# Reading a minibinder's interface with SufT

The target is the bacterial iron sulfur cluster assembly protein SufT.

Target sequence: MTTVTMDLPDADDMEARIIEAIKTVYDPEIPVNIYELGLIYSLNVDPLGNHADIEMTLTAPGCPVAGSMPEWVENAVRHQAGVESVNVKIVWEPPWNHDRMSMRAKLELNLL

Starting binder sequence: SLREADFRYELWMWPIFQRQYRRLLAANPDSLPPRLARLYREVKPPPPEGYSDEEIDAFLRAFRAFERAFFRWLEALR

Structure prediction before any mutation:
């Protein structure tokens, strides 16, 4: 049987795969993946599951990886989730703060 | 694969939850909901190798149920 996932995933399935791919990308200063840090502000997948638009932020405005992080996310999403195209945009509003971390991230960092 | 990566991340997270569960229980010995105690015992992490898809699914399902009850308990302790 040569059935591939092209017939199974829809936009909701692709969204889940993209989230899992994003969880493989880590912040260089806080040792938690960027999804659990709350750095992803929006994720929109087209109805066919072929394109994703991602808005994300960084933990600080002067972050030296600001130019690289979008590329890291794009590469992870394309290669691991298998979406055909992805656009990653850095946004600065609202500013990130530690309260945006998930409860799992806070637990991981022993901040509960 | 993403499924394998998800499983490995959750397997890594489970001891972290265990440590916090034990710490909170020690600090709050009369607070443990009986359902949470049962859910804790039902989480069976499979070995890192030689596991089946059924074992992964059972682990992930049990861990998610525990996690929801665990965070409800944590909120009640505040």
């Amino acid at each position: 049987m040569t059935t591939v996932t092209m017939d199974l995933p829809d936009a909701d399935d692709m969204e889940a795969r993209i989230i899992e791919a994003i969880k493989t990308v880590y912040d260089p200063e806080i040792p938690v993946n960027i999804y659990e840090l709350g750095l992803i502000y929006s994720l929109n997948v087209d109805p066919l599951g072929n394109h994703a638009d991602i808005e994300m932020t960084l933990t600080a405005p002067g972050c030296p990886v600001a130019g690289s992080m979008p590329e890291w996310v794009e590469n992870a999403v394309r290669h691991q989730a298998g979406v055909e195209s992805v656009n990653v945009k850095i946004v600065w509003e609202p500013p990130w703060n530690h309260d945006r971390m998930s409860m799992r991230a806070k637990l991981e960092l022993n901040l509960l | 694969s993403l499924r394998e990566a998800d499983f490995r991340y959750e397997l890594w997270m489970w001891p972290i939850f265990q440590r916090q569960y034990r710490r909170l229980l020690a600090a709050n010995p009369d607070s443990l909901p009986p359902r949470l105690a049962r859910l804790y015992r039902e989480v069976k992490p499979p070995p890192p190798e030689g596991y089946s898809d059924e074992e992964i699914d059972a682990f992930l399902r049990a861990f998610r149920a525990f996690e929801r009850a665990f965070f409800r308990w944590l909120e009640a302790l505040r």

The structures and binding effects described here, however plausible, are computed predictions rather than measurements.

## Helices 1 and 3 against the target's helices

Suppose Leu2Ser were introduced into the starting binder. What would happen to its binding?

Prediction: It would probably weaken. In the parent, meaning the best design so far, Leu2 of helix 1 rests against target Arg17, Glu20, Ala21 and Gln80. Serine is likely too small and polar to cover their hydrocarbon portions, and the variant has no reliable modelled placement.

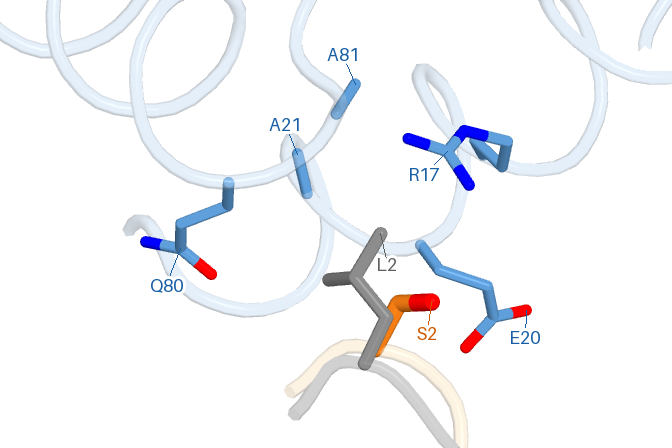
Leu2Ser overlaid on the parent's pose near target Arg17, Glu20, Ala21 and Gln80, with the old side chain gray, the new one orange and target residues blue. Here and below, any dashes link polar atoms that lie close in one sampled model; only those that persist from model to model count as bonds in the text.

Can Ile16Met be made without sacrificing binding?

Prediction: No, binding likely drops. Binder Ile16, on helix 1, lies against target Leu107 and Glu108. Flexible methionine may fit there less snugly than branched isoleucine, though its position is uncertain.

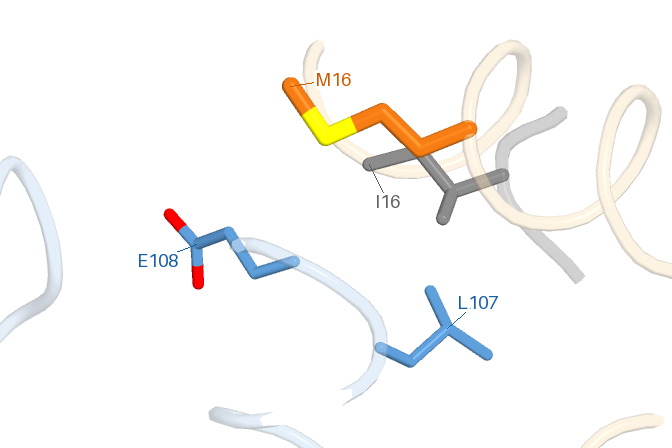
Ile16Met beside target Leu107 and Glu108.

Does Leu2Arg with Tyr21Trp strengthen, weaken or preserve binding?

Prediction: The pair weakens it, by this estimate. Arginine puts a positive charge where leucine meets target Arg17, which could cause repulsion. Binder Tyr21, further along helix 1, has no consistent target contact. The variant docks ambiguously, and neither mutation can be blamed alone.

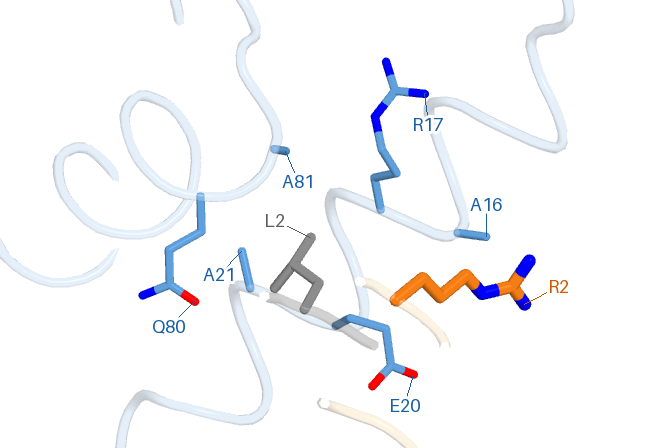
Leu2Arg near target Arg17, Glu20, Ala21 and Gln80.

Is it true that Phe71Leu would leave binding unaffected?

Prediction: No, binding is expected to drop. The binder's Phe71 ring, on helix 3, leans on target Met103 and Arg104. Leucine remains hydrophobic but lacks that broad, flat face, which may be why this variant finds no settled pose.

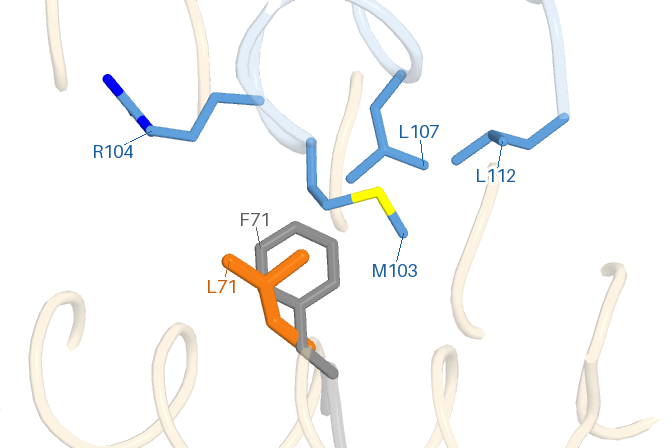
Phe71Leu beside target Met103, Arg104 and Leu107.

Suppose the binder carried Tyr9Phe. How would its binding respond?

Prediction: It would probably weaken. Binder Tyr9, on helix 1, only grazes target Tyr26, Asn33, Glu36, Arg104 and Glu108. The mutation removes just a hydroxyl group, and these faint contacts do not explain the loss.

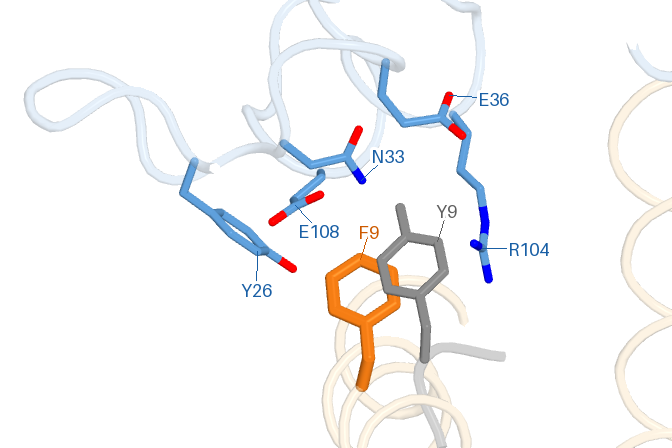
Tyr9Phe amid target Tyr26, Asn33, Glu36, Arg104 and Glu108.

Can Gln20Phe and Glu67Met be combined without losing binding?

Prediction: No, binding likely drops. In the parent, Gln20 of helix 1 touches target Leu107 and hydrogen bonds to Asn110, while Glu67 of helix 3 lies against target Arg104 in a salt bridge. Neither nonpolar replacement can supply those polar interactions, so either could be responsible.

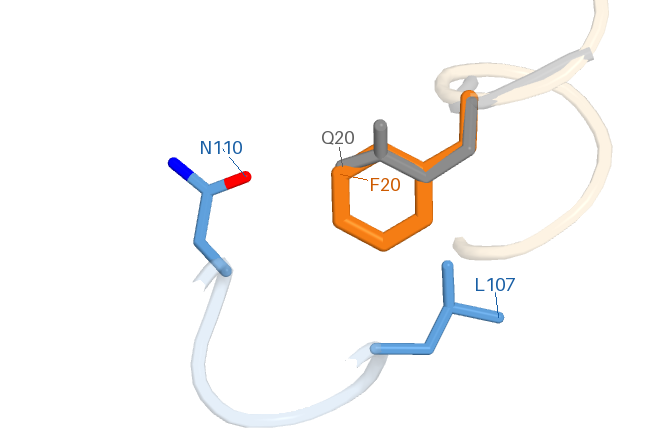
Gln20Phe overlaid on the parent's pose, with target Leu107 and Asn110.

Is Phe17Val more likely to strengthen, weaken or preserve binding?

Prediction: It weakens binding, by this estimate. Binder Phe17 reaches from helix 1 to target Arg104 and Leu107. Valine probably falls short of them and is also less suited to a helix. No dependable pose emerges.

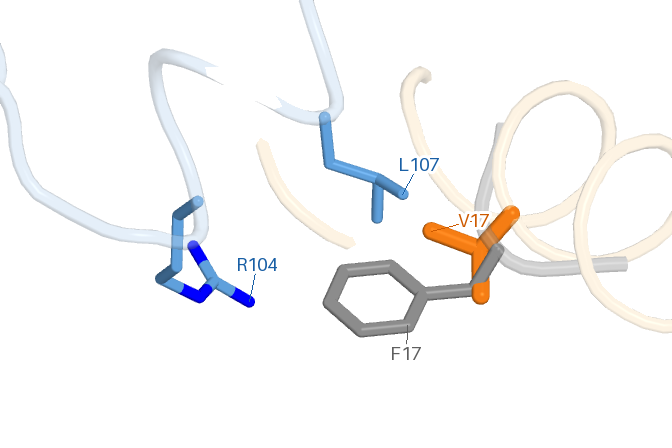
Phe17Val overlaid on the parent's pose, with target Arg104 and Leu107.

## Around target Arg104 and Glu108

Is it true that Glu10Gln would make no difference to binding?

Prediction: No, modelled binding drops. Binder Glu10, on helix 1, forms a salt bridge with target Arg104. Glutamine is similar in size but neutral, suggesting that the charge itself matters.

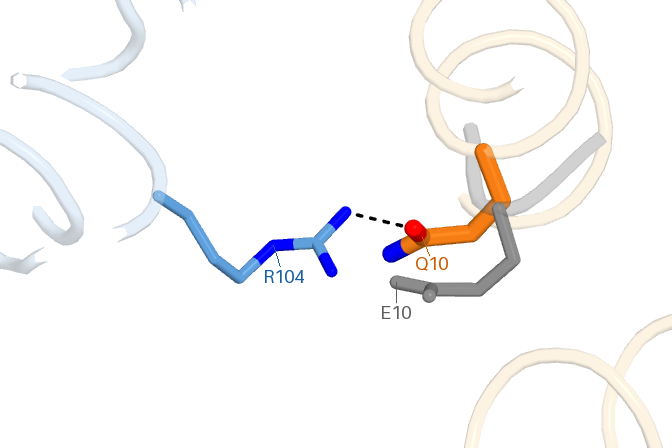
Glu10Gln beside target Arg104.

Suppose Glu67Asp were introduced. What would happen to binding?

Prediction: It would probably weaken. Aspartate keeps the negative charge but is one methylene shorter. The variant's placement is unresolved, but glutamate's reach may be needed for the salt bridge to target Arg104.

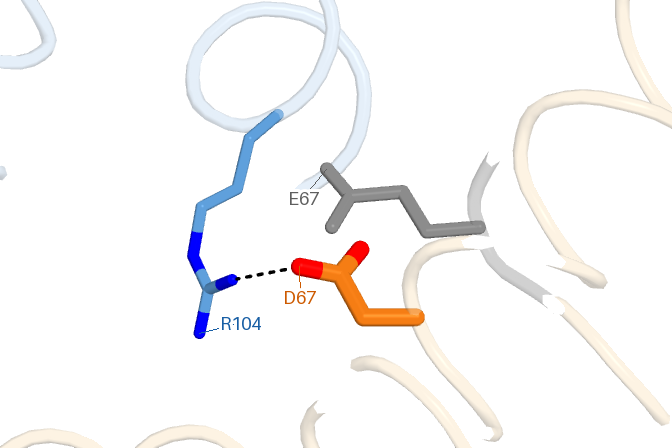
Glu67Asp beside target Arg104.

Can the binder take Phe63Tyr at no cost to binding?

Prediction: No, binding likely drops. Binder Phe63, on helix 3, makes only marginal contact with target Arg104, which leaves the cost of an added hydroxyl unexplained. The starting design remains the parent.

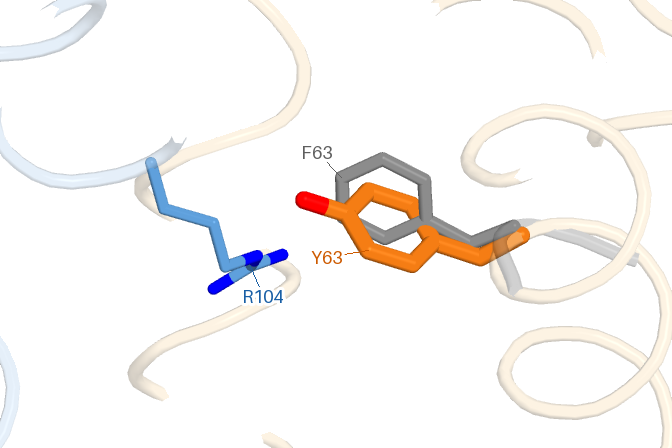
Phe63Tyr overlaid on the parent's pose, with target Arg104.

Does Trp12Arg strengthen, weaken or preserve binding?

Prediction: It strengthens binding greatly, by this estimate. Binder Trp12, on helix 1, simply rests against target Glu108. Arginine instead forms a salt bridge with Glu108 and a hydrogen bond to target Tyr26. A long, positive hydrogen bond donor appears to suit this polar spot much better than a bulky ring. This variant becomes the parent.

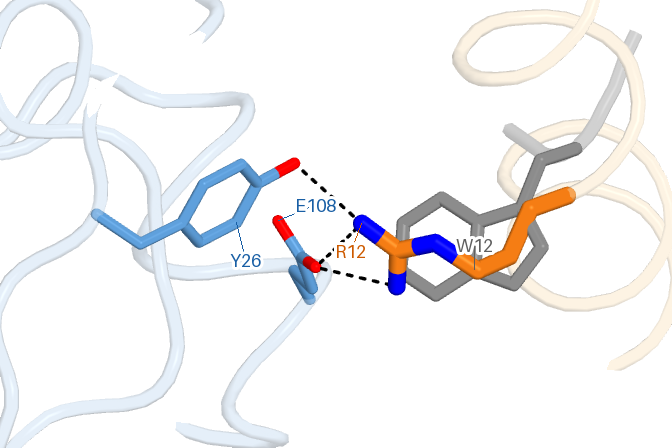
Trp12Arg with target Tyr26 and Glu108.

## From target Glu20 across to Arg104

Is it true that Tyr9Arg with Gln20Ala would leave binding unaffected?

Prediction: No, binding is expected to rise. Where tyrosine only brushes the target, binder Arg9 makes a salt bridge with target Glu20 and lies against Lys23, despite their shared positive charge. Binder Ala20 still touches target Leu107 but gives up the hydrogen bond to Asn110.

Elsewhere, binder Phe70 loses contact with target Leu107, and binder Glu67 keeps its salt bridge to target Arg104 but not its close packing. The new charge pair plausibly outweighs these losses, although neither mutation is tested alone. Both are carried forward.

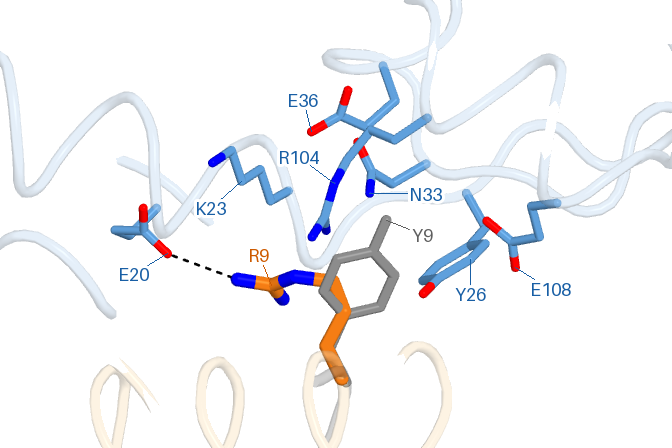
Tyr9Arg amid target residues including Glu20, Lys23, Tyr26 and Arg104.

Suppose Glu67Val were added to this parent. What would happen to binding?

Prediction: It would probably weaken sharply. Short, nonpolar valine cannot maintain the salt bridge to target Arg104, and the variant has no clear docking position. That bridge seems to remain important even with the added arginines.

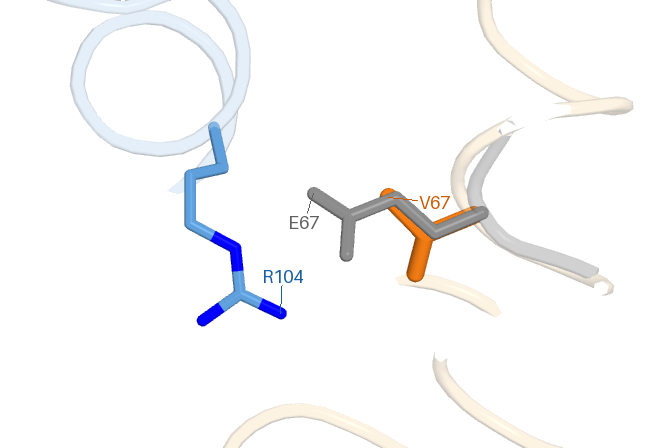
Glu67Val overlaid on the parent's pose, with target Arg104.

Can Arg9Lys and Phe63Tyr be made together without losing binding?

Prediction: No, binding likely drops steeply. Lysine keeps the charge but may not reproduce arginine's bridge to target Glu20. However, Phe63Tyr is unfavorable by itself in the starting design, so this pair cannot establish that lysine is harmful.

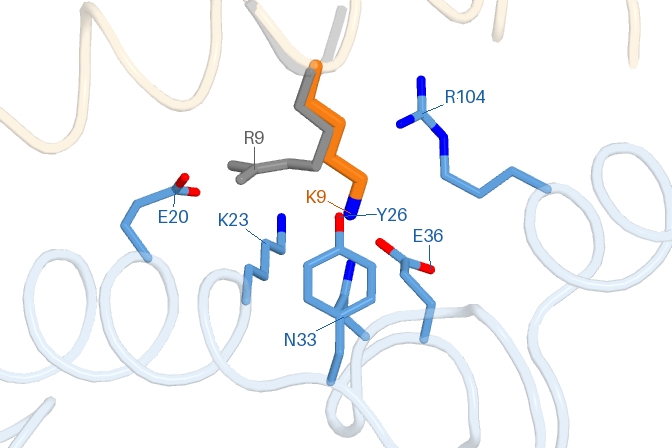
Arg9Lys overlaid on the parent's pose, near target Glu20, Lys23 and Arg104.

Is Glu67Arg more likely to strengthen, weaken or preserve binding?

Prediction: It weakens binding severely, by this estimate. The mutation replaces an acidic partner of target Arg104 with another positive charge. Attraction presumably turns into repulsion, though no trustworthy pose is available to show it.

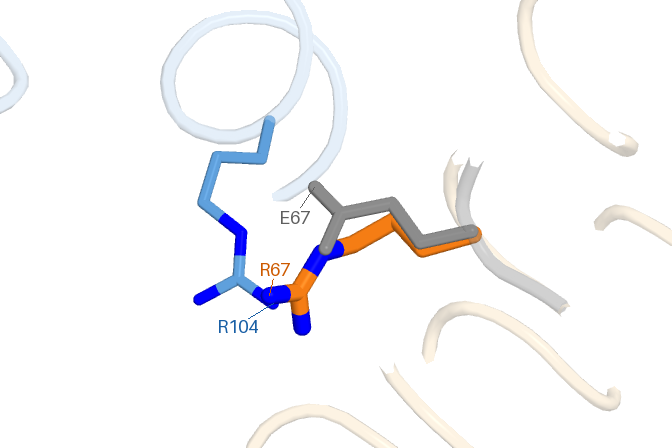
Glu67Arg overlaid on the parent's pose, with target Arg104.

Is it true that Met13Lys with Phe71Tyr would leave binding as it is?

Prediction: No, computed binding falls a long way. In this parent, Met13 of helix 1 contacts target Glu108, and Phe71 sits against target Met103, Arg104 and Leu107. Lysine could in principle pair with Glu108, but the variant has no well-defined pose. Burying either a charge or a hydroxyl may be costly, and the two effects cannot be separated.

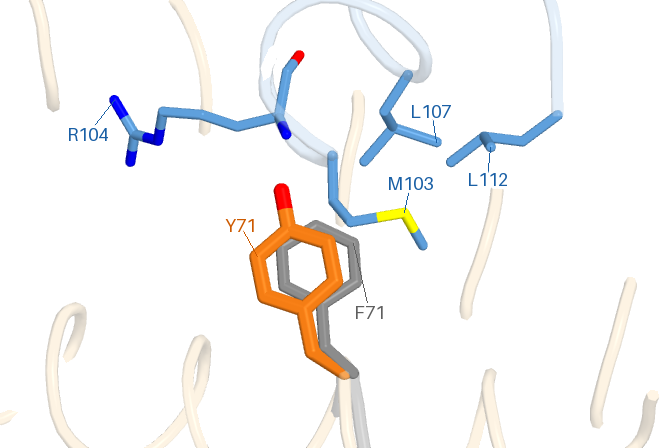
Phe71Tyr beside target Met103, Arg104 and Leu107.

## The start of helix 1 and the charged contacts

Suppose Asp6Arg were introduced into the binder. How would binding respond?

Prediction: It would likely improve. Binder Asp6, on helix 1, holds a negative charge close to target Glu20. Arg6 lies against that glutamate without a modelled salt bridge, so the gain probably reflects relief of repulsion and added packing. It comes even though binder Arg9 now sits near the positive target Arg104. This variant becomes the parent.

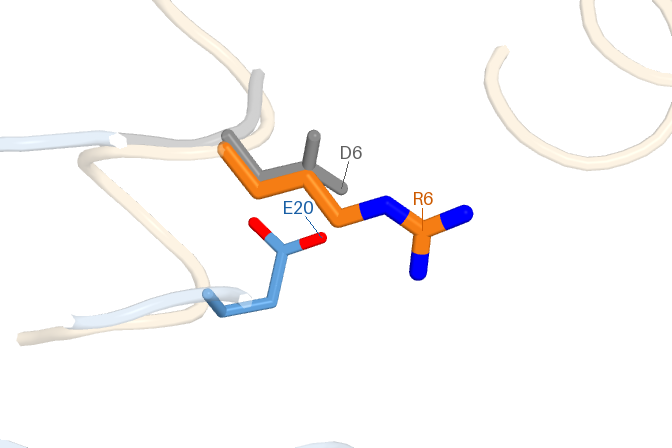
Asp6Arg beside target Glu20.

Can Leu2Thr be made without giving up binding?

Prediction: No, binding likely drops. The parent's Leu2 nestles among target Arg17, Glu20, Ala21, Gln80 and Ala81. Threonine hydrogen bonds to the Gln80 backbone but packs only against Glu20. The new bond apparently does not repay the loss of leucine's broad nonpolar contact.

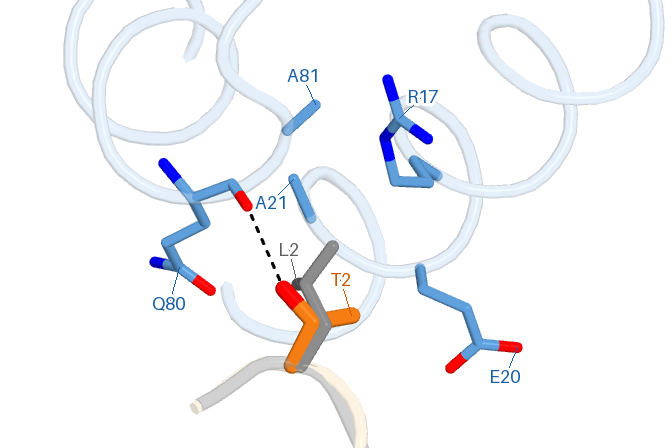
Leu2Thr among target Arg17, Glu20, Ala21, Gln80 and Ala81.

Does Arg12Asn with Glu67Gln strengthen, weaken or preserve binding?

Prediction: The pair weakens it greatly, by this estimate. Neutral amides cannot form the parent's salt bridges to target Glu108 and Arg104, and asparagine may be too short to reach target Tyr26. The variant cannot be placed reliably, and each mutation's share of the loss is unknown.

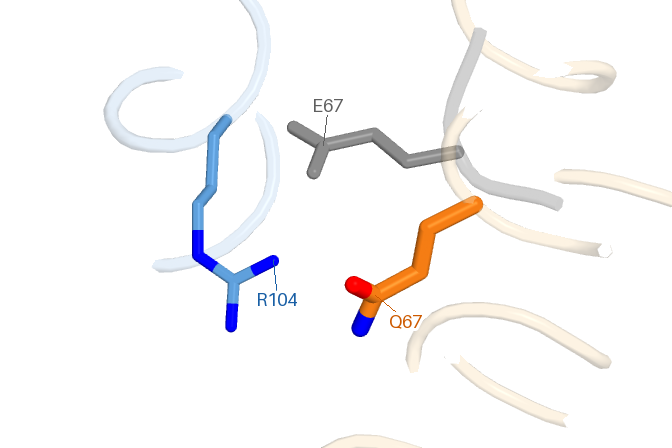
Glu67Gln beside target Arg104.

## The whole interface

The best design carries Asp6Arg, Tyr9Arg, Trp12Arg and Gln20Ala. It is predicted to bind far better than the starting binder, with a confidently modelled interface.

Final binder sequence: SLREARFRRELRMWPIFQRAYRRLLAANPDSLPPRLARLYREVKPPPPEGYSDEEIDAFLRAFRAFERAFFRWLEALR

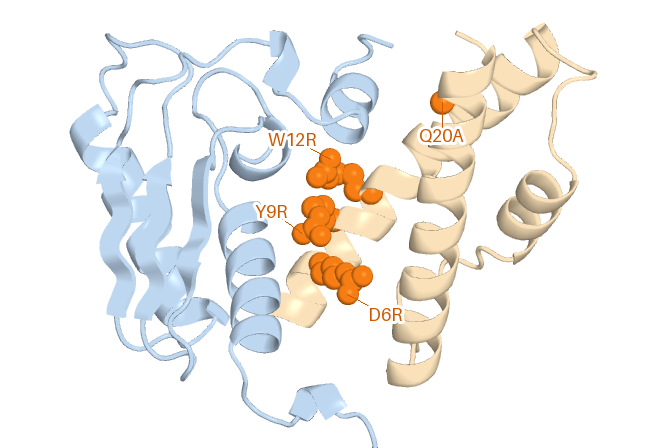
The final complex, with the target pale blue, the binder pale orange and the side chains that differ from the start as orange spheres.

The predictions favor a binder that complements SufT's charges site by site. Arginines at binder positions 6 and 9 face target Glu20, and arginine at 12, the source of the largest gain, engages target Glu108 and Tyr26. Glutamates at binder positions 10 and 67 pair with target Arg104, and at 67 length appears to matter as well as charge.

They also favor substantial nonpolar side chains: binder Leu2 by target Ala21 and Gln80, and binder Met13, Ile16, Phe17 and Phe71 along the target stretch from Met103 to Glu108. Alanine suffices at binder position 20, at least alongside Arg9.

By these predictions, the changes to avoid are shrinking the side chains at binder positions 2, 17 or 71, removing the negative charge at 10 or 67, and placing an acid at 6, next to target Glu20. Even conservative swaps such as Ile16Met and Phe63Tyr are expected to cost binding.